Researcher: How does a binder cover greasy side chains while satisfying the charges and polar groups among them? That is the problem at this site on a DUF1937 domain-containing protein.

The target sequence is: MEKTSEITYLASVYFSPDWKVKEHRYNLACQACNFLIRDENIMVFSPIVHWHHVSVRFGIPGDYQTWKEYNGRMIELLSSFTILLTNDWEESKGGADELEYAQLLGKPIKTLKHLKNNKFKLLD

The starting 65-residue minibinder is: SNKEKQELLFSVLRLIRLNQKIEPRVTKYFKENGGEGKAFKKYKRQNKKFKKYLKKQKKDIEDSL

Predicted complex (target, then binder):
Amino acid sequence: MEKTSEITYLASVYFSPDWKVKEHRYNLACQACNFLIRDENIMVFSPIVHWHHVSVRFGIPGDYQTWKEYNGRMIELLSSFTILLTNDWEESKGGADELEYAQLLGKPIKTLKHLKNNKFKLLD
Amino acid sequence: SNKEKQELLFSVLRLIRLNQKIEPRVTKYFKENGGEGKAFKKYKRQNKKFKKYLKKQKKDIEDSL
Repeated sequence: MEKTSEITYLASVYFSPDWKVKEHRYNLACQACNFLIRDENIMVFSPIVHWHHVSVRFGIPGDYQTWKEYNGRMIELLSSFTILLTNDWEESKGGADELEYAQLLGKPIKTLKHLKNNKFKLLD
Repeated sequence: SNKEKQELLFSVLRLIRLNQKIEPRVTKYFKENGGEGKAFKKYKRQNKKFKKYLKKQKKDIEDSL
């Protein structure tokens, strides 16, 4: 019933001064969204997938502070909060702040485990 | 592979530690902004589920090593 209209907010690490790392993180977020959409039939919003090309093309800074208000409003609007667990997840100060905010709002928290060969498993 | 399982275990452990740091801040926020109410009760219920889930994931990974 309410599950058919639910959209999850996908939180994942993004920003790096190293362009190659930033592109890798963008591509991983895309693959995670593909998995959620196709394999789990879950509606997902990723601020990274949504805004990466706009940010890069027009020179909008990709750091957490620049997007904090926008992402916070999306967390408020969406029904759950899903963490993309990668080996470098803790490097994201924004991820920690977003998790805290999602918890303040009482959102269900899910985790999406990144496995070898860009496979994923949703831990609910 | 054991390496993949170890990396995932570290991620779960870091998330457990992060949640332990978050809990007192969220609790303080609610105590300062109305105390016991529907929102604080919802947070406590969801956080209890989240903590139980993380403990189970930690144990499952450890048992698989």

Modeller: All structures and binding outcomes here are computed, not measured. The binder's first helix runs past target W89, E90 and L104, while its second lies along target P108, I109 and T111. Every swap is in the binder; residues numbered 83 and above are the target's. Each trial is compared with the parent sequence, the best design so far.

Researcher: What comes of Q to L at position 46 with F to M at position 50?

Modeller: The design ranks far lower. In the second helix, Q46 rests against target P108 and F50 against I109. The variant has no reliable pose, so its contacts cannot explain the drop.

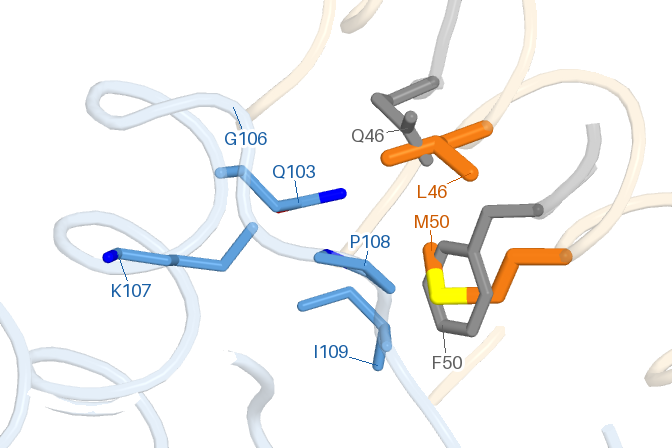
Q to L at position 46 and F to M at position 50, with old side chains gray, new ones orange and target residues, including P108 and I109, blue. In every panel, a dashed line is a polar contact in that particular model; some don't hold up in repeat predictions, and the text doesn't count them.

Researcher: And Y to M at position 29 with Y to W at position 53?

Modeller: A much weaker binder is expected. M29 still touches target L104, but W53 loses tyrosine's hydrogen bonds to T111 and the L123 backbone, along with its D124 contact. The larger ring may fit poorly.

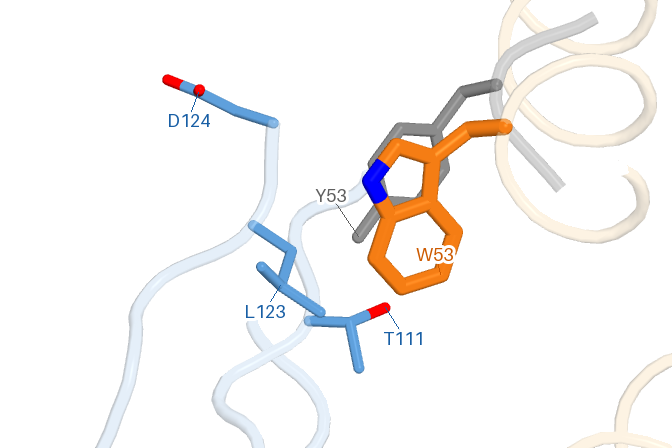
Y to W at position 53, beside target T111, L123 and D124.

Researcher: What about L to Y at position 18 and K to Q at position 42?

Modeller: That ranks far lower. L18 nestles against target W89, A96 and L99, and K42 meets G106. Tyrosine might crowd that hydrophobic patch, though the variant's placement is too uncertain to tell.

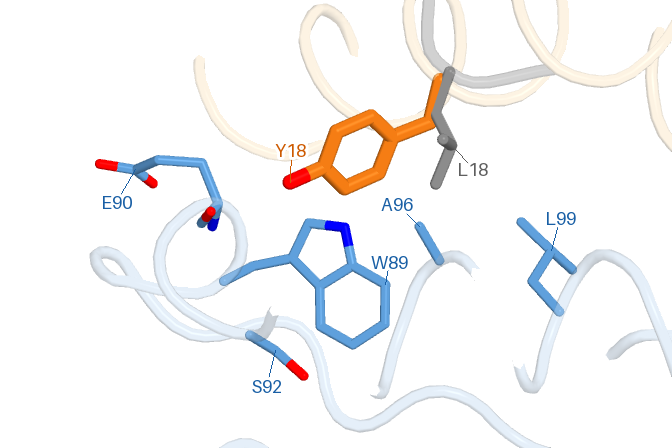
L to Y at position 18, near target W89, A96 and L99.

Researcher: How does I to L at position 22 fare with Y to V at position 29?

Modeller: It ranks lower. L22 keeps target L99 and E100, and V29 keeps L104, so the contacts leave this unexplained.

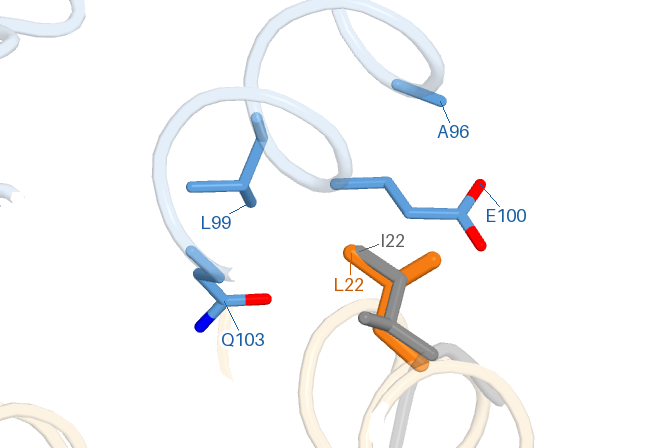
I to L at position 22, with target L99 and E100.

Researcher: Suppose the swaps are R to L at position 14 and Q to M at position 57?

Modeller: The result is expected to be a far weaker binder. Leucine cannot make arginine's salt bridge to target E90 or its hydrogen bond to the N87 backbone. M57 adds L85 and T111 to its L123 contact, but binder Y53 loses its hydrogen bonds, so either swap could be responsible.

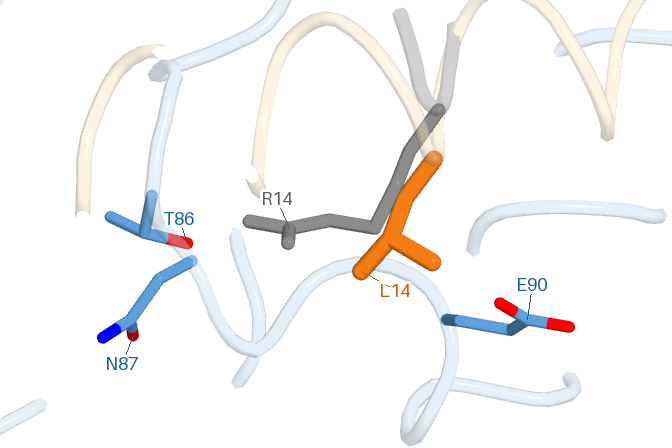
R to L at position 14, near target N87 and E90.

Researcher: And R to H at position 14 with F to L at position 50?

Modeller: This trial ranks lower. L50 still meets target I109. The shorter, mostly neutral histidine touches E90 without the salt bridge or N87 hydrogen bond, and binder L18 loses W89, which may add to the cost.

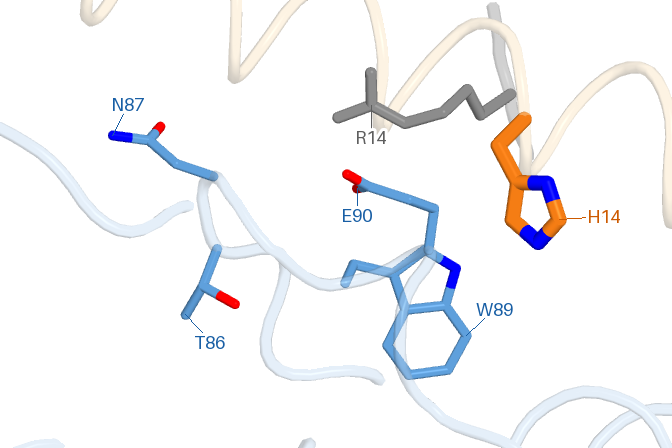
R to H at position 14, beside target N87, W89 and E90.

Researcher: What happens with L to Y at position 8 and S to A at position 11?

Modeller: The design is expected to be a stronger binder and becomes the parent sequence. Y8 keeps the contact with target K113, while A11 stays against L85 but gives up a hydrogen bond to the T86 backbone. Binder L15 gains L85, and Q46 gains G106 and K107. Alanine's preference for helices may help, as may a broad ring alongside lysine.

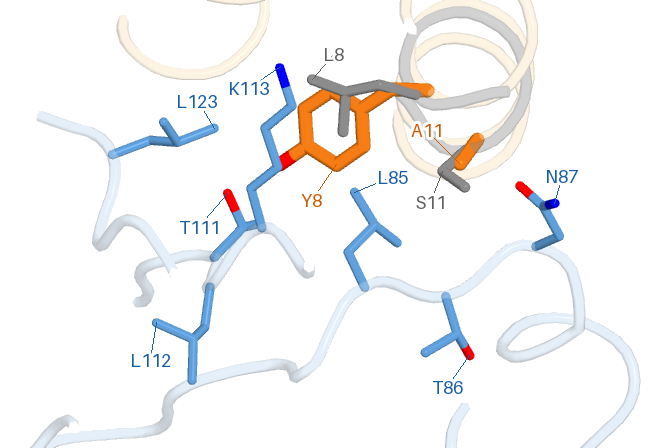
L to Y at position 8 and S to A at position 11, with target L85, T86 and K113.

Researcher: How about Y to W at position 43 with Y to R at position 53?

Modeller: It ranks lower. W43 adds a hydrogen bond to its contact with target Q103, but R53 retains only D124. Losing tyrosine's packing and hydrogen bonds around T111 and L123 probably outweighs the gain.

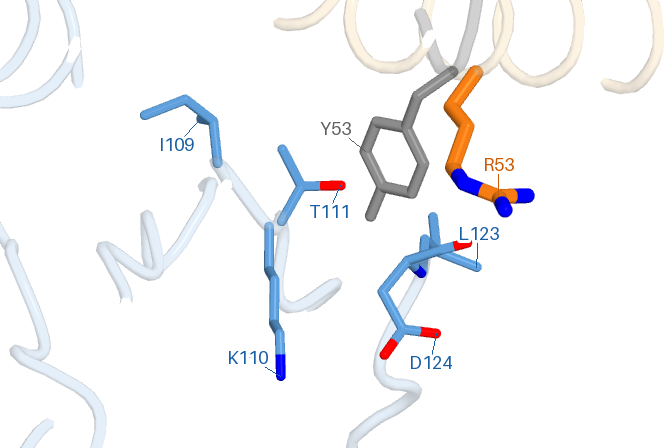
Y to R at position 53, near target T111, L123 and D124.

Researcher: And V to E at position 26 with F to L at position 30?

Modeller: A far weaker binder is expected. V26 only grazes target E100 and L104, and F30 brushes L104. Glutamate might repel E100, but no dependable pose emerges to support that.

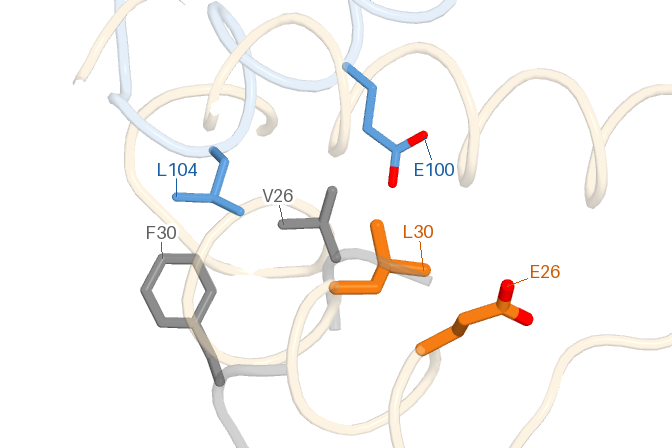
V to E at position 26 and F to L at position 30, overlaid on the parent's pose by target E100 and L104.

Researcher: What of E to L at position 4 and L to N at position 18?

Modeller: The pair ranks far lower, with no trustworthy placement. E4 hardly reaches target K116, whereas L18 covers W89, A96 and L99, a surface likely to suit polar asparagine poorly.

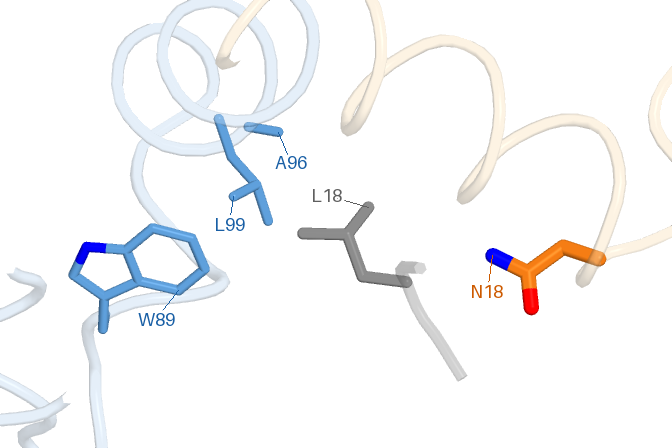
L to N at position 18, overlaid on the parent's pose by target W89, A96 and L99.

Researcher: What if R to H at position 14 comes with K to R at position 42?

Modeller: That ranks much lower. R42 keeps target G106, while H14 again loses the E90 salt bridge and N87 hydrogen bond. The repetition casts suspicion on histidine without isolating it.

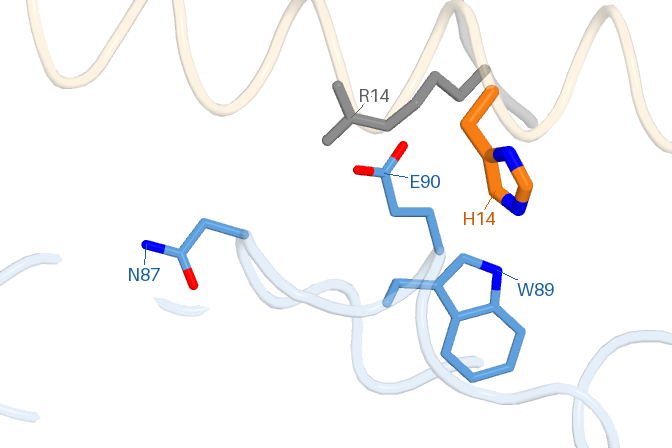
R to H at position 14, with target N87, W89 and E90.

Researcher: And E to K at position 4 with E to I at position 7?

Modeller: This is expected to be a much weaker binder. E4 and E7 only skim target K116 and N87, respectively, and the variant cannot be placed reliably. Removing acids from a lysine-rich binder may worsen repulsion near K116.

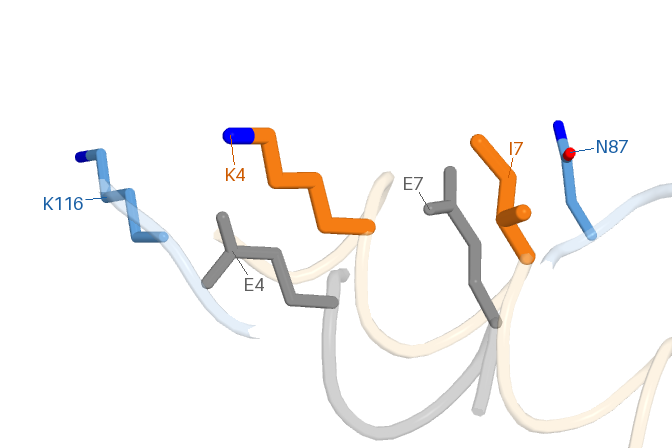
E to K at position 4 and E to I at position 7, near target N87 and K116.

Researcher: How do Y to M at position 53 and Q to E at position 57 fare?

Modeller: They rank higher, and both enter the parent sequence. M53 forfeits tyrosine's hydrogen bonds and its contact with target K110, yet still covers T111, L123 and D124. E57 keeps L123 and adds a salt bridge to K113. Flexible packing plus a matched charge apparently makes those hydrogen bonds dispensable.

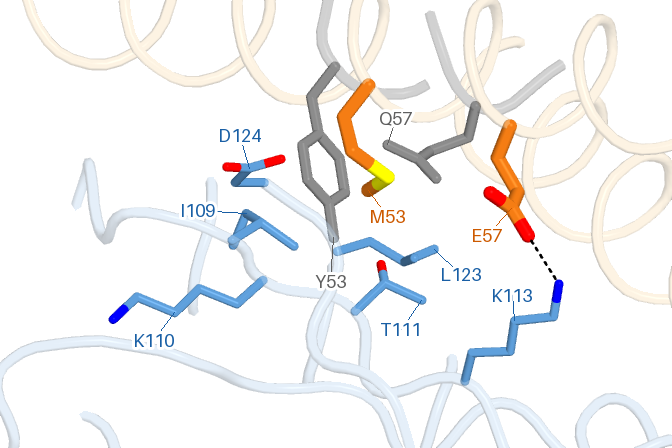
Y to M at position 53 and Q to E at position 57, with target T111, K113 and L123.

Researcher: What about V to L at position 26 and N to T at position 47?

Modeller: The ranking is about level, so neither is kept. L26 extends from target L104 to E100 and Q103, while T47 loses asparagine's hydrogen bond to Q103. The effects may cancel.

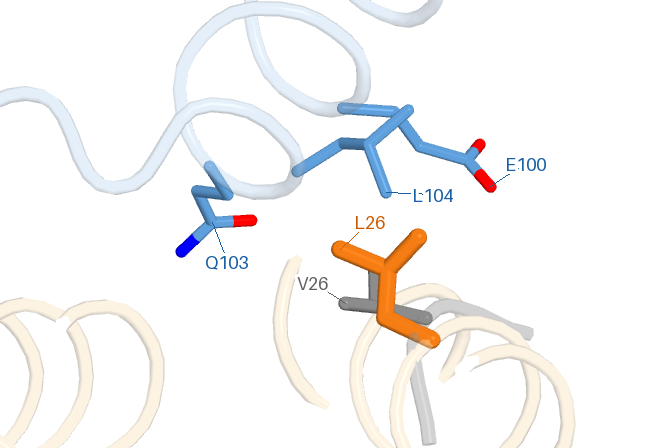
V to L at position 26, beside target E100, Q103 and L104.

Researcher: And R to Y at position 14 with N to H at position 19?

Modeller: It ranks about the same, and the parent sequence stays. The salt bridge to target E90 goes, as do both positions' hydrogen bonds, to N87 and Q103. Y14, however, lies against W89 as well as E90, so aromatic packing may compensate in a way leucine and histidine do not.

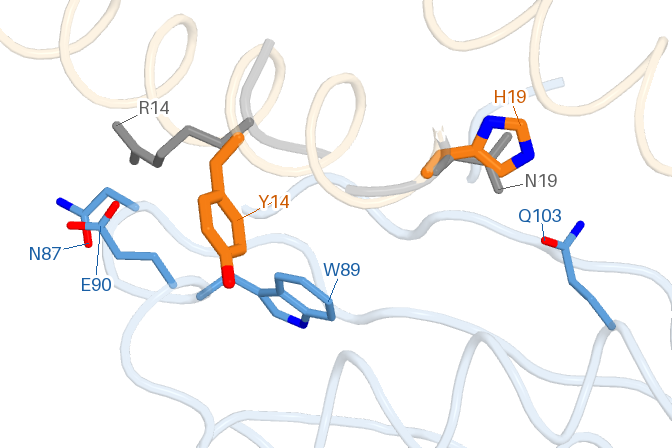
R to Y at position 14 and N to H at position 19, near target W89, E90 and Q103.

Researcher: What follows from P to K at position 24 and V to I at position 26?

Modeller: A stronger binder is expected, and both swaps carry forward. I26 reaches target E100 and Q103 besides L104, although binder L18 loses L99. Position 24 has no lasting target contact either way, but removing proline may steady the first helix. Either swap could supply the gain.

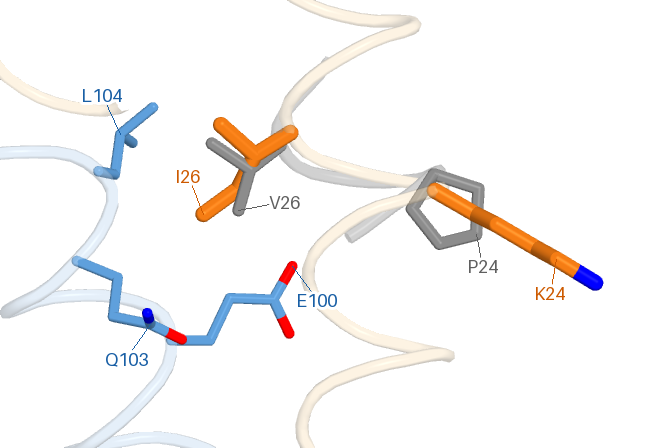
P to K at position 24 and V to I at position 26, with target E100, Q103 and L104.

Researcher: How about L to M at position 15 with N to S at position 19?

Modeller: The rank is essentially unchanged, and neither is adopted. M15 keeps target I83 and W89 but loses L85, and S19 drops the Q103 hydrogen bond. Binder F50 gains I83, perhaps offsetting this.

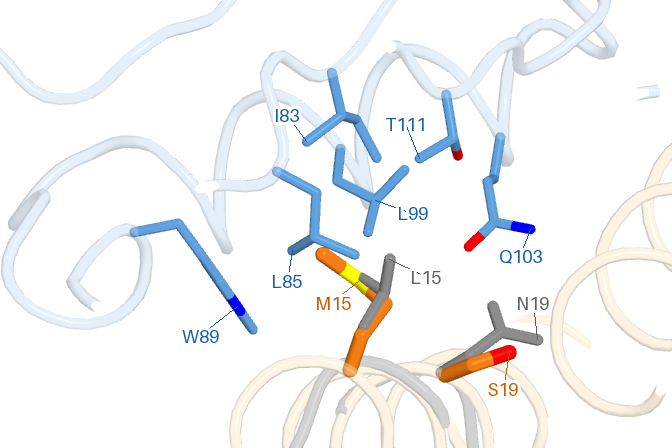
L to M at position 15 and N to S at position 19, near target I83, L85, W89 and Q103.

Researcher: And Q to I at position 46 with F to V at position 50?

Modeller: That ranks lower. I46 adds target G106 to K107 and P108, and V50 still touches I109, but binder N47 loses its Q103 hydrogen bond and E4 leaves K116. Valine may fill the space less well than phenylalanine.

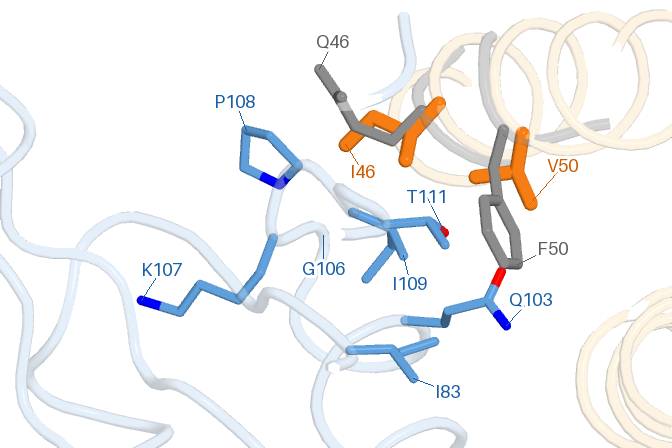
Q to I at position 46 and F to V at position 50, beside target K107, P108 and I109.

Researcher: Which design is best overall?

Modeller: It carries Y8, A11, K24, I26, M53 and E57, and ranks far higher than the start, with a confidently predicted interface. Its sequence is: SNKEKQEYLFAVLRLIRLNQKIEKRITKYFKENGGEGKAFKKYKRQNKKFKKMLKKEKKDIEDSL

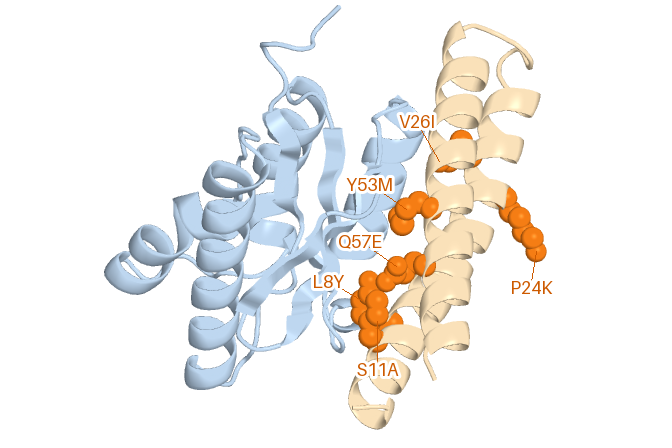
The whole final complex, with the target pale blue, the binder pale orange and side chains that differ from the start as orange spheres.

Researcher: What does this target want from a binder?

Modeller: With swaps paired, single-position preferences remain inferences. On the first helix, the predictions favor a hydrophobic face: aromatic Y8 and small A11 by target L85, leucines 15 and 18 against W89, I22 by L99, and I26, Y29 and F30 over L104. Binder E4, R14 and R25 supply charges opposite target K116, E90 and E100, though tyrosine seems tolerated at 14. Lysine replaces proline at 24.

On the second helix, they favor Q46 by target P108, bulky F50 on I109, N47 hydrogen bonding to Q103, flexible M53 across T111 and L123, and acidic E57 facing K113. They disfavor designs with tyrosine or asparagine at 18, leucine or histidine at 14, glutamate at 26, smaller side chains at 50, tryptophan or arginine at 53, or the acids removed from 4 and 7.